# Fitting a minibinder to PP6R2

How can a binder cover greasy side chains while accommodating the polar and charged groups among them? This largely helical site on the target, PP6R2 phosphatase, poses that problem to an 80-residue minibinder.

Target: MFWKFDLNTTSHVDKLLDKEDVTLHELMDEDDILQECKAQNRKLLDFLCQQHCMEELVNLITHEPPVDMDEKVHVIFSMCCICKTCCFR

Starting binder: SRAEIKRLLLQIAQLLDEIARKIMKLRRSKKDPARARRIIRRFEELVARHWNIVSERNPSEARTRRLKQNAEDLLDAINN

The predicted pose of the binder on its target:
């Protein structure tokens, strides 16, 4: 993407989340994924609360991922744990 | 109480985050791979149990406190 700003308020993460078959890999490739986690994007957090996302993140933690992904994996894992726990009622 | 269980589960989530960070460092250091594998297996068990308790309709406070202790024990084992 070569856009310097988004003329609407919809993020690339939001557009991906509107897909029926979005994957965790697609979301982690987005430049703004960590910003959307910190902003507590509701659709993103709902996606991350799925068991398969937690399993994929655990696998990435326990198998040496590329070094440039360590921060993404750790931050997203932390958000998954916290988000899932916050839904506990 | 459910409020106490939620508080414990948030504390466990924080412990799991710390453990995950240390595991990624241990894996990259390549020191003592047998120890790293044992720590990873314990981590995987803790994550699975945390997910299960969060998903239960009627979780046990005792089981939740035991999970927190197990997470603290693992973090201590990693640090020592």
């Amino acid at each position: 993407m070569f856009w310097k700003f988004d003329l609407n308020t919809t993020s690339h993460v939001d557009k991906l989340l509107d897909k029926e078959d979005v994957t965790l890999h697609e979301l982690m490739d987005e430049d703004d994924i960590l910003q959307e986690c910190k902003a507590q994007n509701r659709k993103l957090l709902d996606f991350l609360c799925q068991q398969h996302c937690m399993e994929e993140l655990v696998n990435l933690i326990t198998h040496e991922p590329p070094v440039d992904m360590d921060e993404k994996v750790h931050v997203i894992f932390s958000m998954c744990c916290i988000c899932k726990t916050c839904c506990f009622r | 109480s459910r409020a106490e269980i939620k508080r414990l589960l948030l504390q466990i989530a924080q412990l799991l985050d710390e453990i995950a960070r240390k595991i990624m460092k241990l894996r990259r250091s390549k020191k003592d791979p047998a120890r790293a594998r044992r720590i990873i297996r314990r981590f995987e068990e803790l994550v699975a149990r945390h997910w299960n308790i969060v998903s239960e309709r009627n979780p046990s406070e005792a089981r939740t406190r035991r999970l927190k202790q197990n997470a603290e024990d693992l973090l201590d084992a990693i640090n020592n």

Every structure and outcome here is computed, and none is measured. Each round makes substitutions in the working design, the best binder so far.

## 1. R28E+E44I+V54W

Binder R28 forms a salt bridge with target D70, E44 grazes target V58 and T62, and V54 meets target K84. What is the verdict on R28E+E44I+V54W?

Prediction: Unfavorable, with much weaker binding. No reliable pose emerges. Repulsion from D70 or crowding by tryptophan could contribute, and the starting design stays.

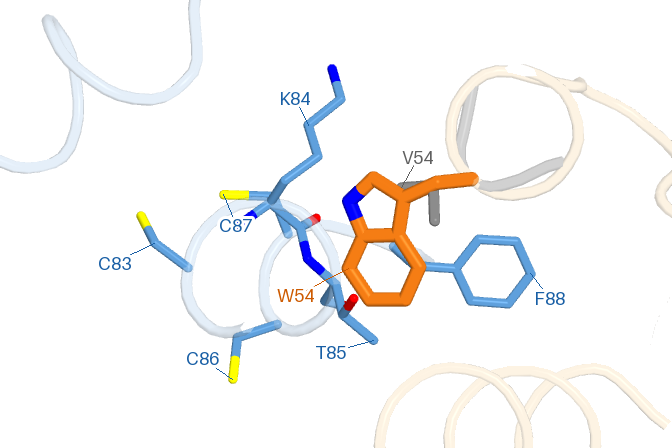
V54W overlaid on the earlier pose near target K84 and F88, with the old side chain gray, the new orange and target residues blue. These views use one predicted model apiece and draw its polar contacts as dashes; the text follows the consensus of the predictions, so the two can differ.

## 2. A20E

On the binder's first helix, A20 touches target I61 and F77. Does A20E outperform the working design?

Prediction: No, they perform alike, and alanine stays. Glutamate hydrogen-bonds to target H74 while binder D17 loses that bond, perhaps an even trade.

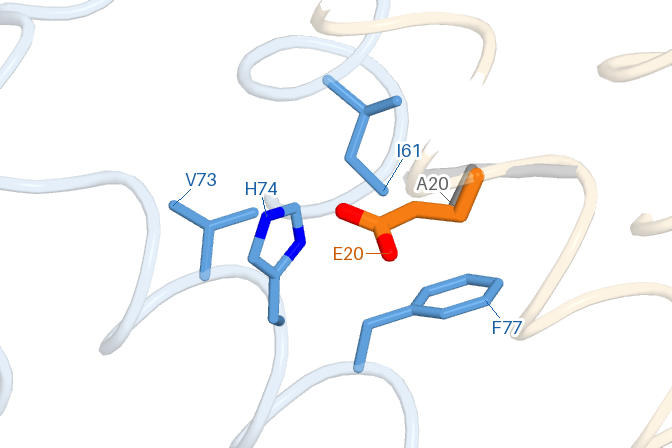
A20E beside target I61, H74 and F77.

## 3. I40M

On the binder's second helix, I40 rests against target T62. Could I40M cost the binder some grip?

Prediction: No, the grip stays as before. Methionine, also nonpolar, keeps the same contact and is not adopted.

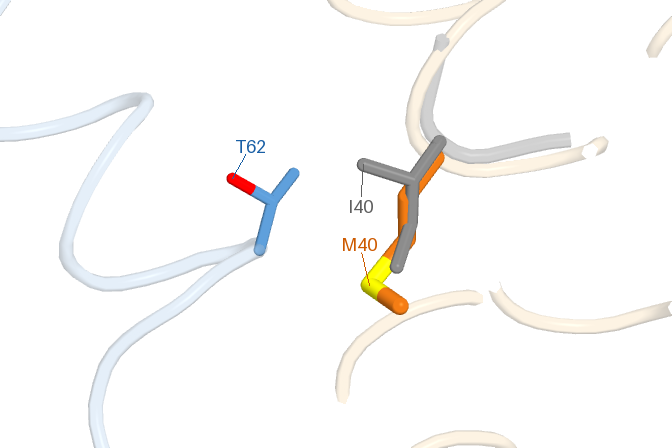
I40M beside target T62.

## 4. D17S

Binder D17 hydrogen-bonds to target H74 and touches target S78. Is D17S deleterious to binding?

Prediction: No, it is advantageous, and joins the working design. Serine hydrogen-bonds to both residues. A small, neutral hydroxyl is probably easier to bury here than a charged carboxylate.

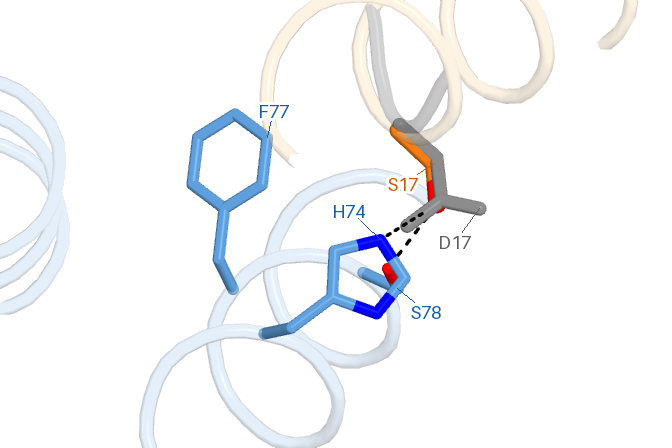
D17S beside target H74, F77 and S78.

## 5. M24L+V47G+W51F

Binder M24 touches target I61, D70 and V73. Binder V47 covers target M54, V58 and F77, while W51 spans target Q50, Q51, M54 and K84. Does M24L+V47G+W51F strengthen binding?

Prediction: No, binding gets much weaker, and the set is dropped. Leucine loses V73, phenylalanine loses Q50 and M54, and glycine makes no lasting contact. Lost packing and a more flexible helix are plausible causes.

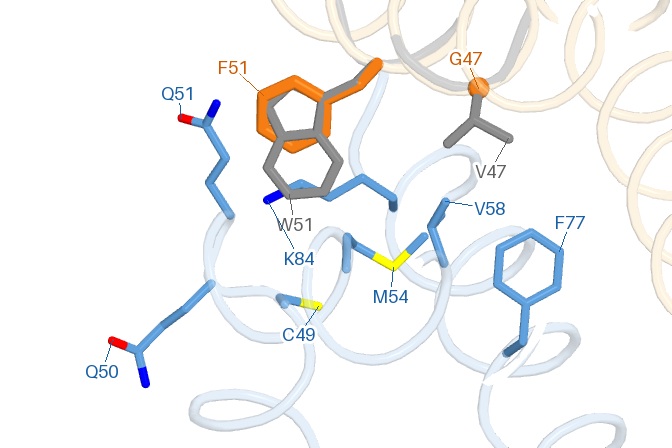
W51F and V47G near target M54, V58 and F77.

## 6. L9N+R28L+I53T

Binder L9 lies against target F88, which binder I53 only brushes, and R28 pairs with target D70. What is the verdict on L9N+R28L+I53T?

Prediction: Unfavorable, with weaker binding, so none is kept. Leucine reaches target P66 but cannot form the salt bridge, and both polar replacements leave F88. Either loss could matter.

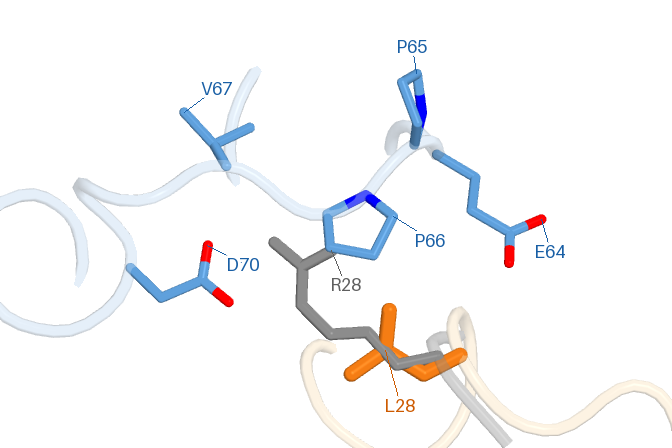
R28L near target P66 and D70.

## 7. A13W

Binder A13 faces target C81. Does A13W outperform the working design?

Prediction: No, it underperforms badly, and alanine stays. Tryptophan adds contacts with target S78 and I82, but binder L16 leaves target F77 and hydrogen bonds break elsewhere. The large ring probably wedges the surfaces apart.

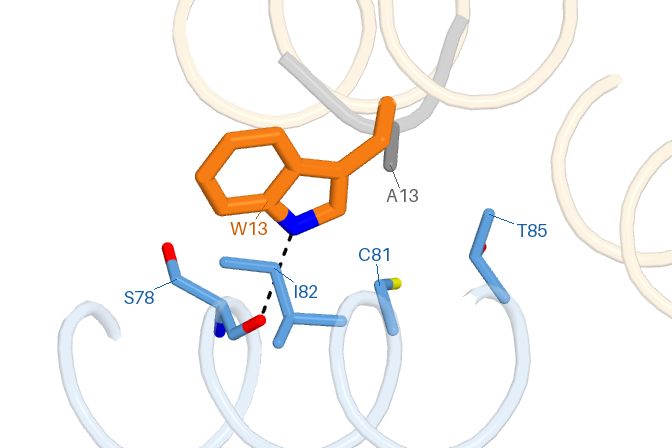
A13W beside target S78, C81 and I82.

## 8. R57E

R57, in a binder loop, has no consistent target partner. Could R57E cost the binder some grip?

Prediction: No, the grip is unchanged. Glutamate finds no partner either, which may explain why reversing the charge matters little. Arginine stays.

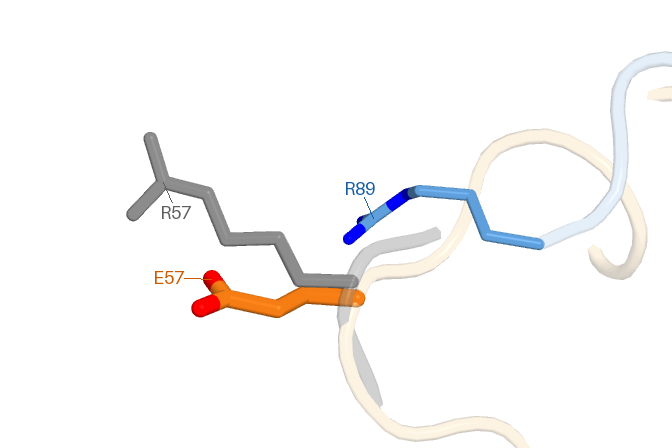
R57E shown with target R89.

## 9. R2N

Binder R2 touches target F88 and R89, hydrogen-bonding to the latter's backbone. Is R2N deleterious to binding?

Prediction: No, it is neutral. Asparagine keeps only F88, suggesting that the R89 contacts contribute little. Arginine remains.

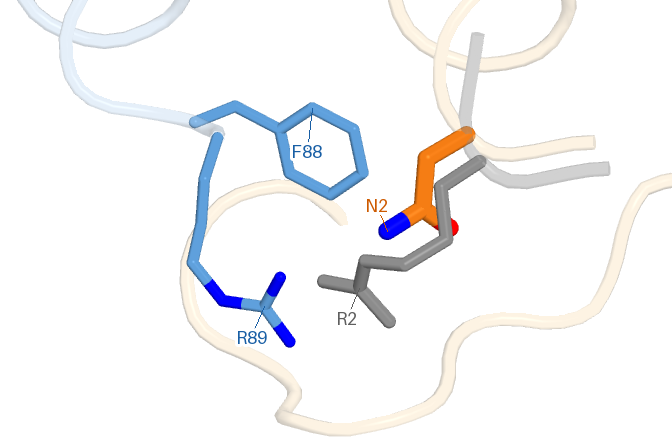
R2N beside target F88 and R89.

## 10. F43L

Binder F43 lies across target I61, T62 and F77. Does F43L strengthen binding?

Prediction: No, binding gets far weaker, and phenylalanine stays. Leucine holds none of those contacts, so this version of the binder may depend on the ring's reach.

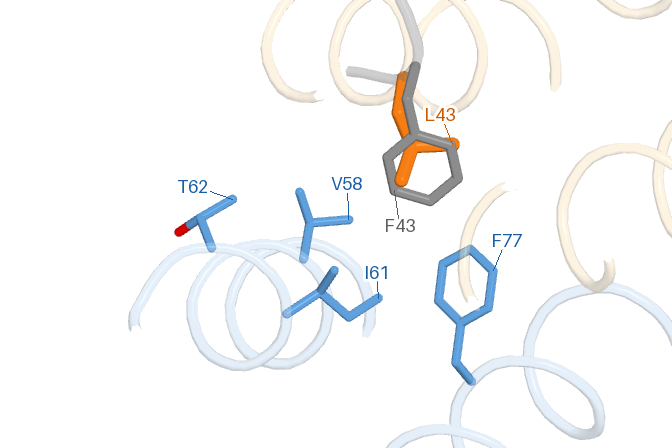
F43L near target I61, T62 and F77.

## 11. L10M+L16V+F43Y

Binder L10 touches target T85, while binder L16 and F43 share target F77. What is the verdict on L10M+L16V+F43Y?

Prediction: Indifferent, with no real change, so the set is not adopted. Methionine adds target C86, valine retains F77, and tyrosine only skims the surface. Gains and losses may cancel.

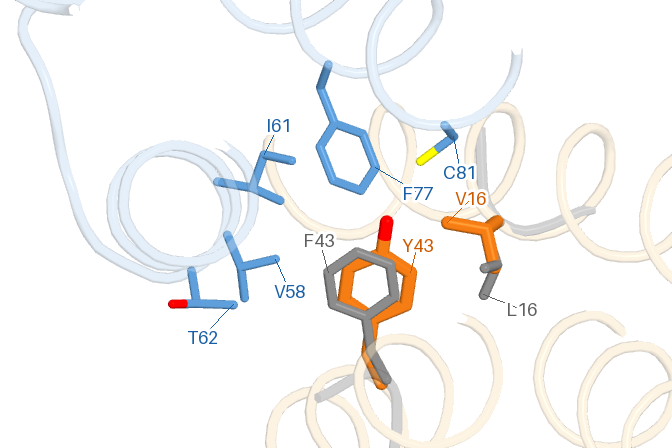
F43Y and L16V near target I61, T62 and F77.

## 12. I40V

Binder I40 still rests on target T62. Does I40V outperform the working design?

Prediction: No, they perform alike, and isoleucine stays. Valine keeps the contact, as methionine did, suggesting room for various nonpolar shapes.

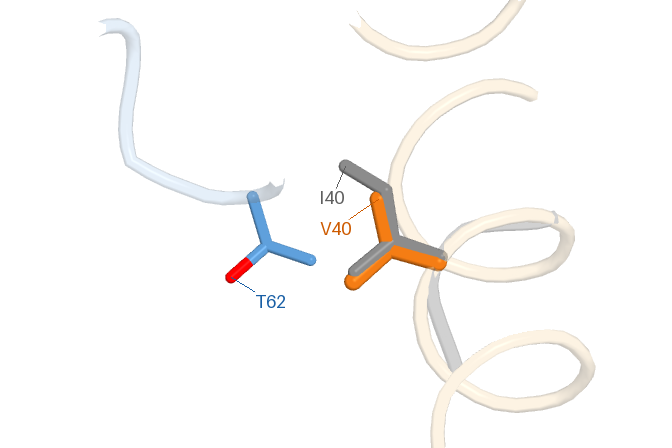
I40V beside target T62.

## 13. E44K+H50W+W51F

Binder E44 grazes target V58 and T62, H50 hydrogen-bonds to target T85, and W51 covers target Q50, Q51, M54 and K84. Could E44K+H50W+W51F cost the binder some grip?

Prediction: No, the grip tightens, and all three are carried forward. Lysine settles against V58 and T62, tryptophan trades the hydrogen bond for packing against target C81 and K84, and phenylalanine loses only Q50. Better nonpolar coverage is a likely reason, though no single substitution can be credited.

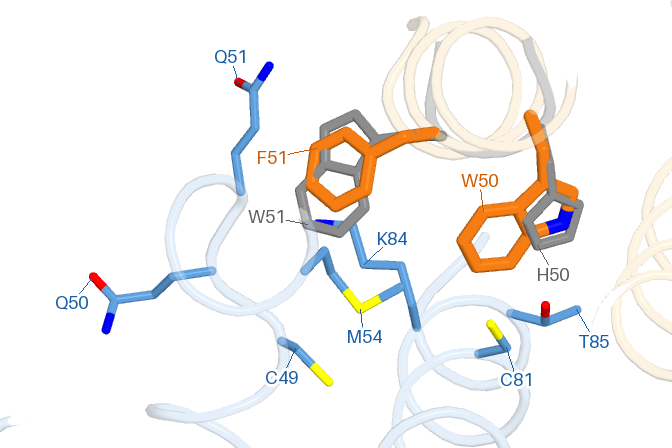
W51F and H50W near target M54, C81 and K84.

## 14. R2K+L9W+A20M

Binder R2 and L9 meet target F88, and A20 faces target I61 and F77. Is R2K+L9W+A20M deleterious to binding?

Prediction: Yes, deleterious, and the set is dropped. Methionine adds target V58, V73 and H74, but lysine and tryptophan leave F88, and binder K6 loses target T85 and C86. Those losses may outweigh the extra packing.

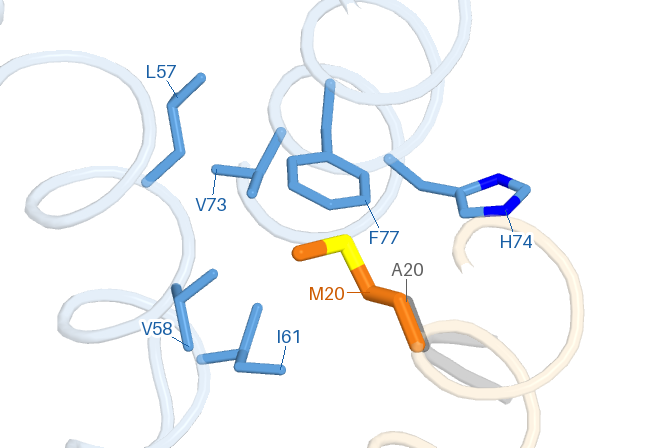
A20M among target V58, I61, V73, H74 and F77.

## 15. F43G

Binder F43 now contacts target V58, I61, T62 and F77. Does F43G strengthen binding?

Prediction: No, binding stays about the same, and phenylalanine remains. Glycine loses these contacts, so they cannot explain why it is tolerated when leucine was not. Perhaps the substitutions from round 13 reduce reliance on the ring.

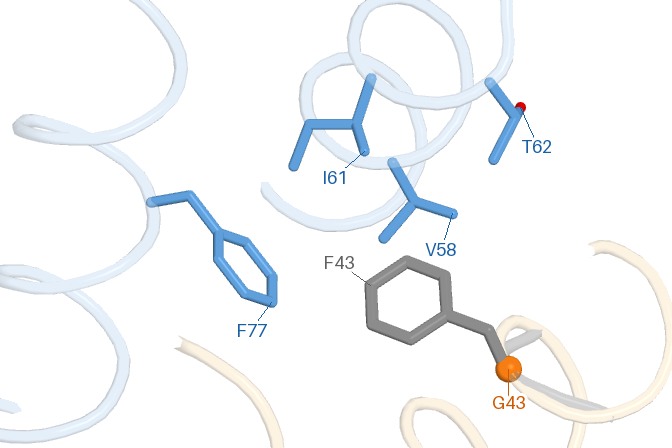
F43G near target V58, I61, T62 and F77.

## 16. S17T

Binder S17 hydrogen-bonds to target H74 and S78. What is the verdict on S17T?

Prediction: Indifferent, with no real change, so serine stays. Threonine keeps a backbone bond to H74 but swaps the side-chain bonds for packing against target F77 and S78. Being small and uncharged may matter more than those bonds.

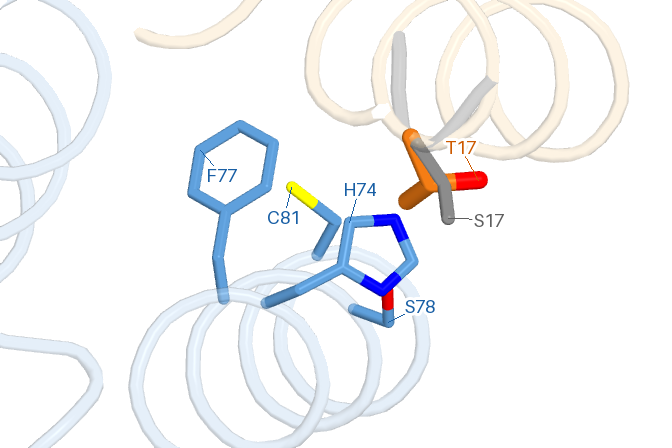
S17T beside target H74, F77 and S78.

## 17. V47F

Binder V47 touches target V58 and F77. Does V47F outperform the working design?

Prediction: Yes, it outperforms, and is kept. Phenylalanine holds both contacts and reaches target M54, probably filling this hydrophobic patch more completely.

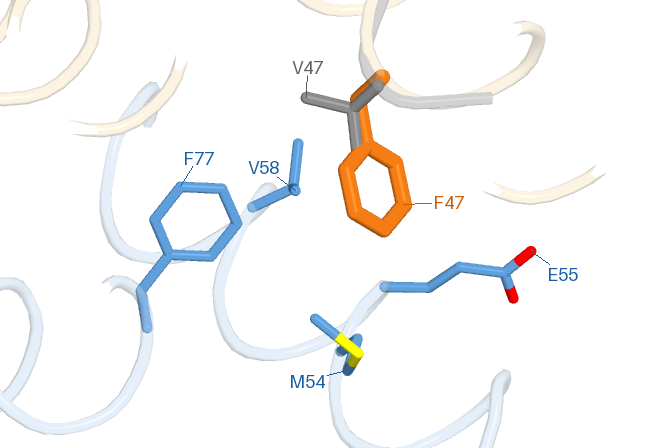
V47F beside target M54, V58 and F77.

## What this target wants from a binder

The overall best design carries D17S+E44K+V47F+H50W+F51 in place of W51, and is predicted to bind far better than the start, with a confidently modelled interface.

Final binder: SRAEIKRLLLQIAQLLSEIARKIMKLRRSKKDPARARRIIRRFKELFARWFNIVSERNPSEARTRRLKQNAEDLLDAINN

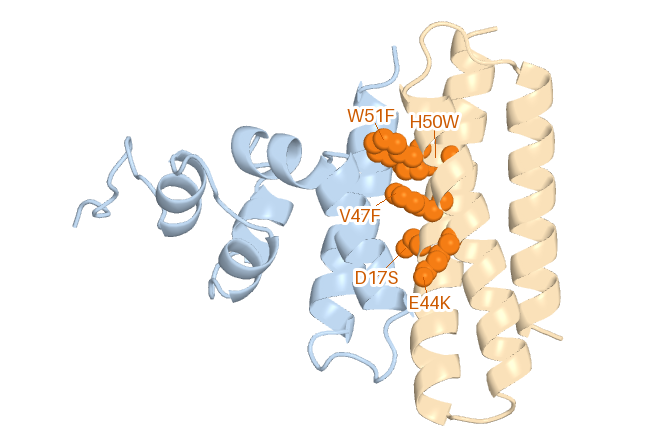
The final complex, with the target pale blue, the binder pale orange and changed side chains as orange spheres.

The predictions favor broad nonpolar coverage from the binder's second helix. F47 over target M54, V58 and F77 has the clearest support, while binder K44, W50 and F51 are supported only as a group. Position 40 accepts several nonpolar side chains, and the need for a ring at 43 appears to depend on its neighbors.

On the first helix, they favor serine or threonine at 17, facing target H74 and S78, and alanine over bulky tryptophan at 13, facing target C81. Combined substitutions suggest, less firmly, preserving binder L9 against target F88 and binder R28 against target D70, and avoiding glycine at 47. Added bulk appears useful where it fills space without dislodging the surrounding interface.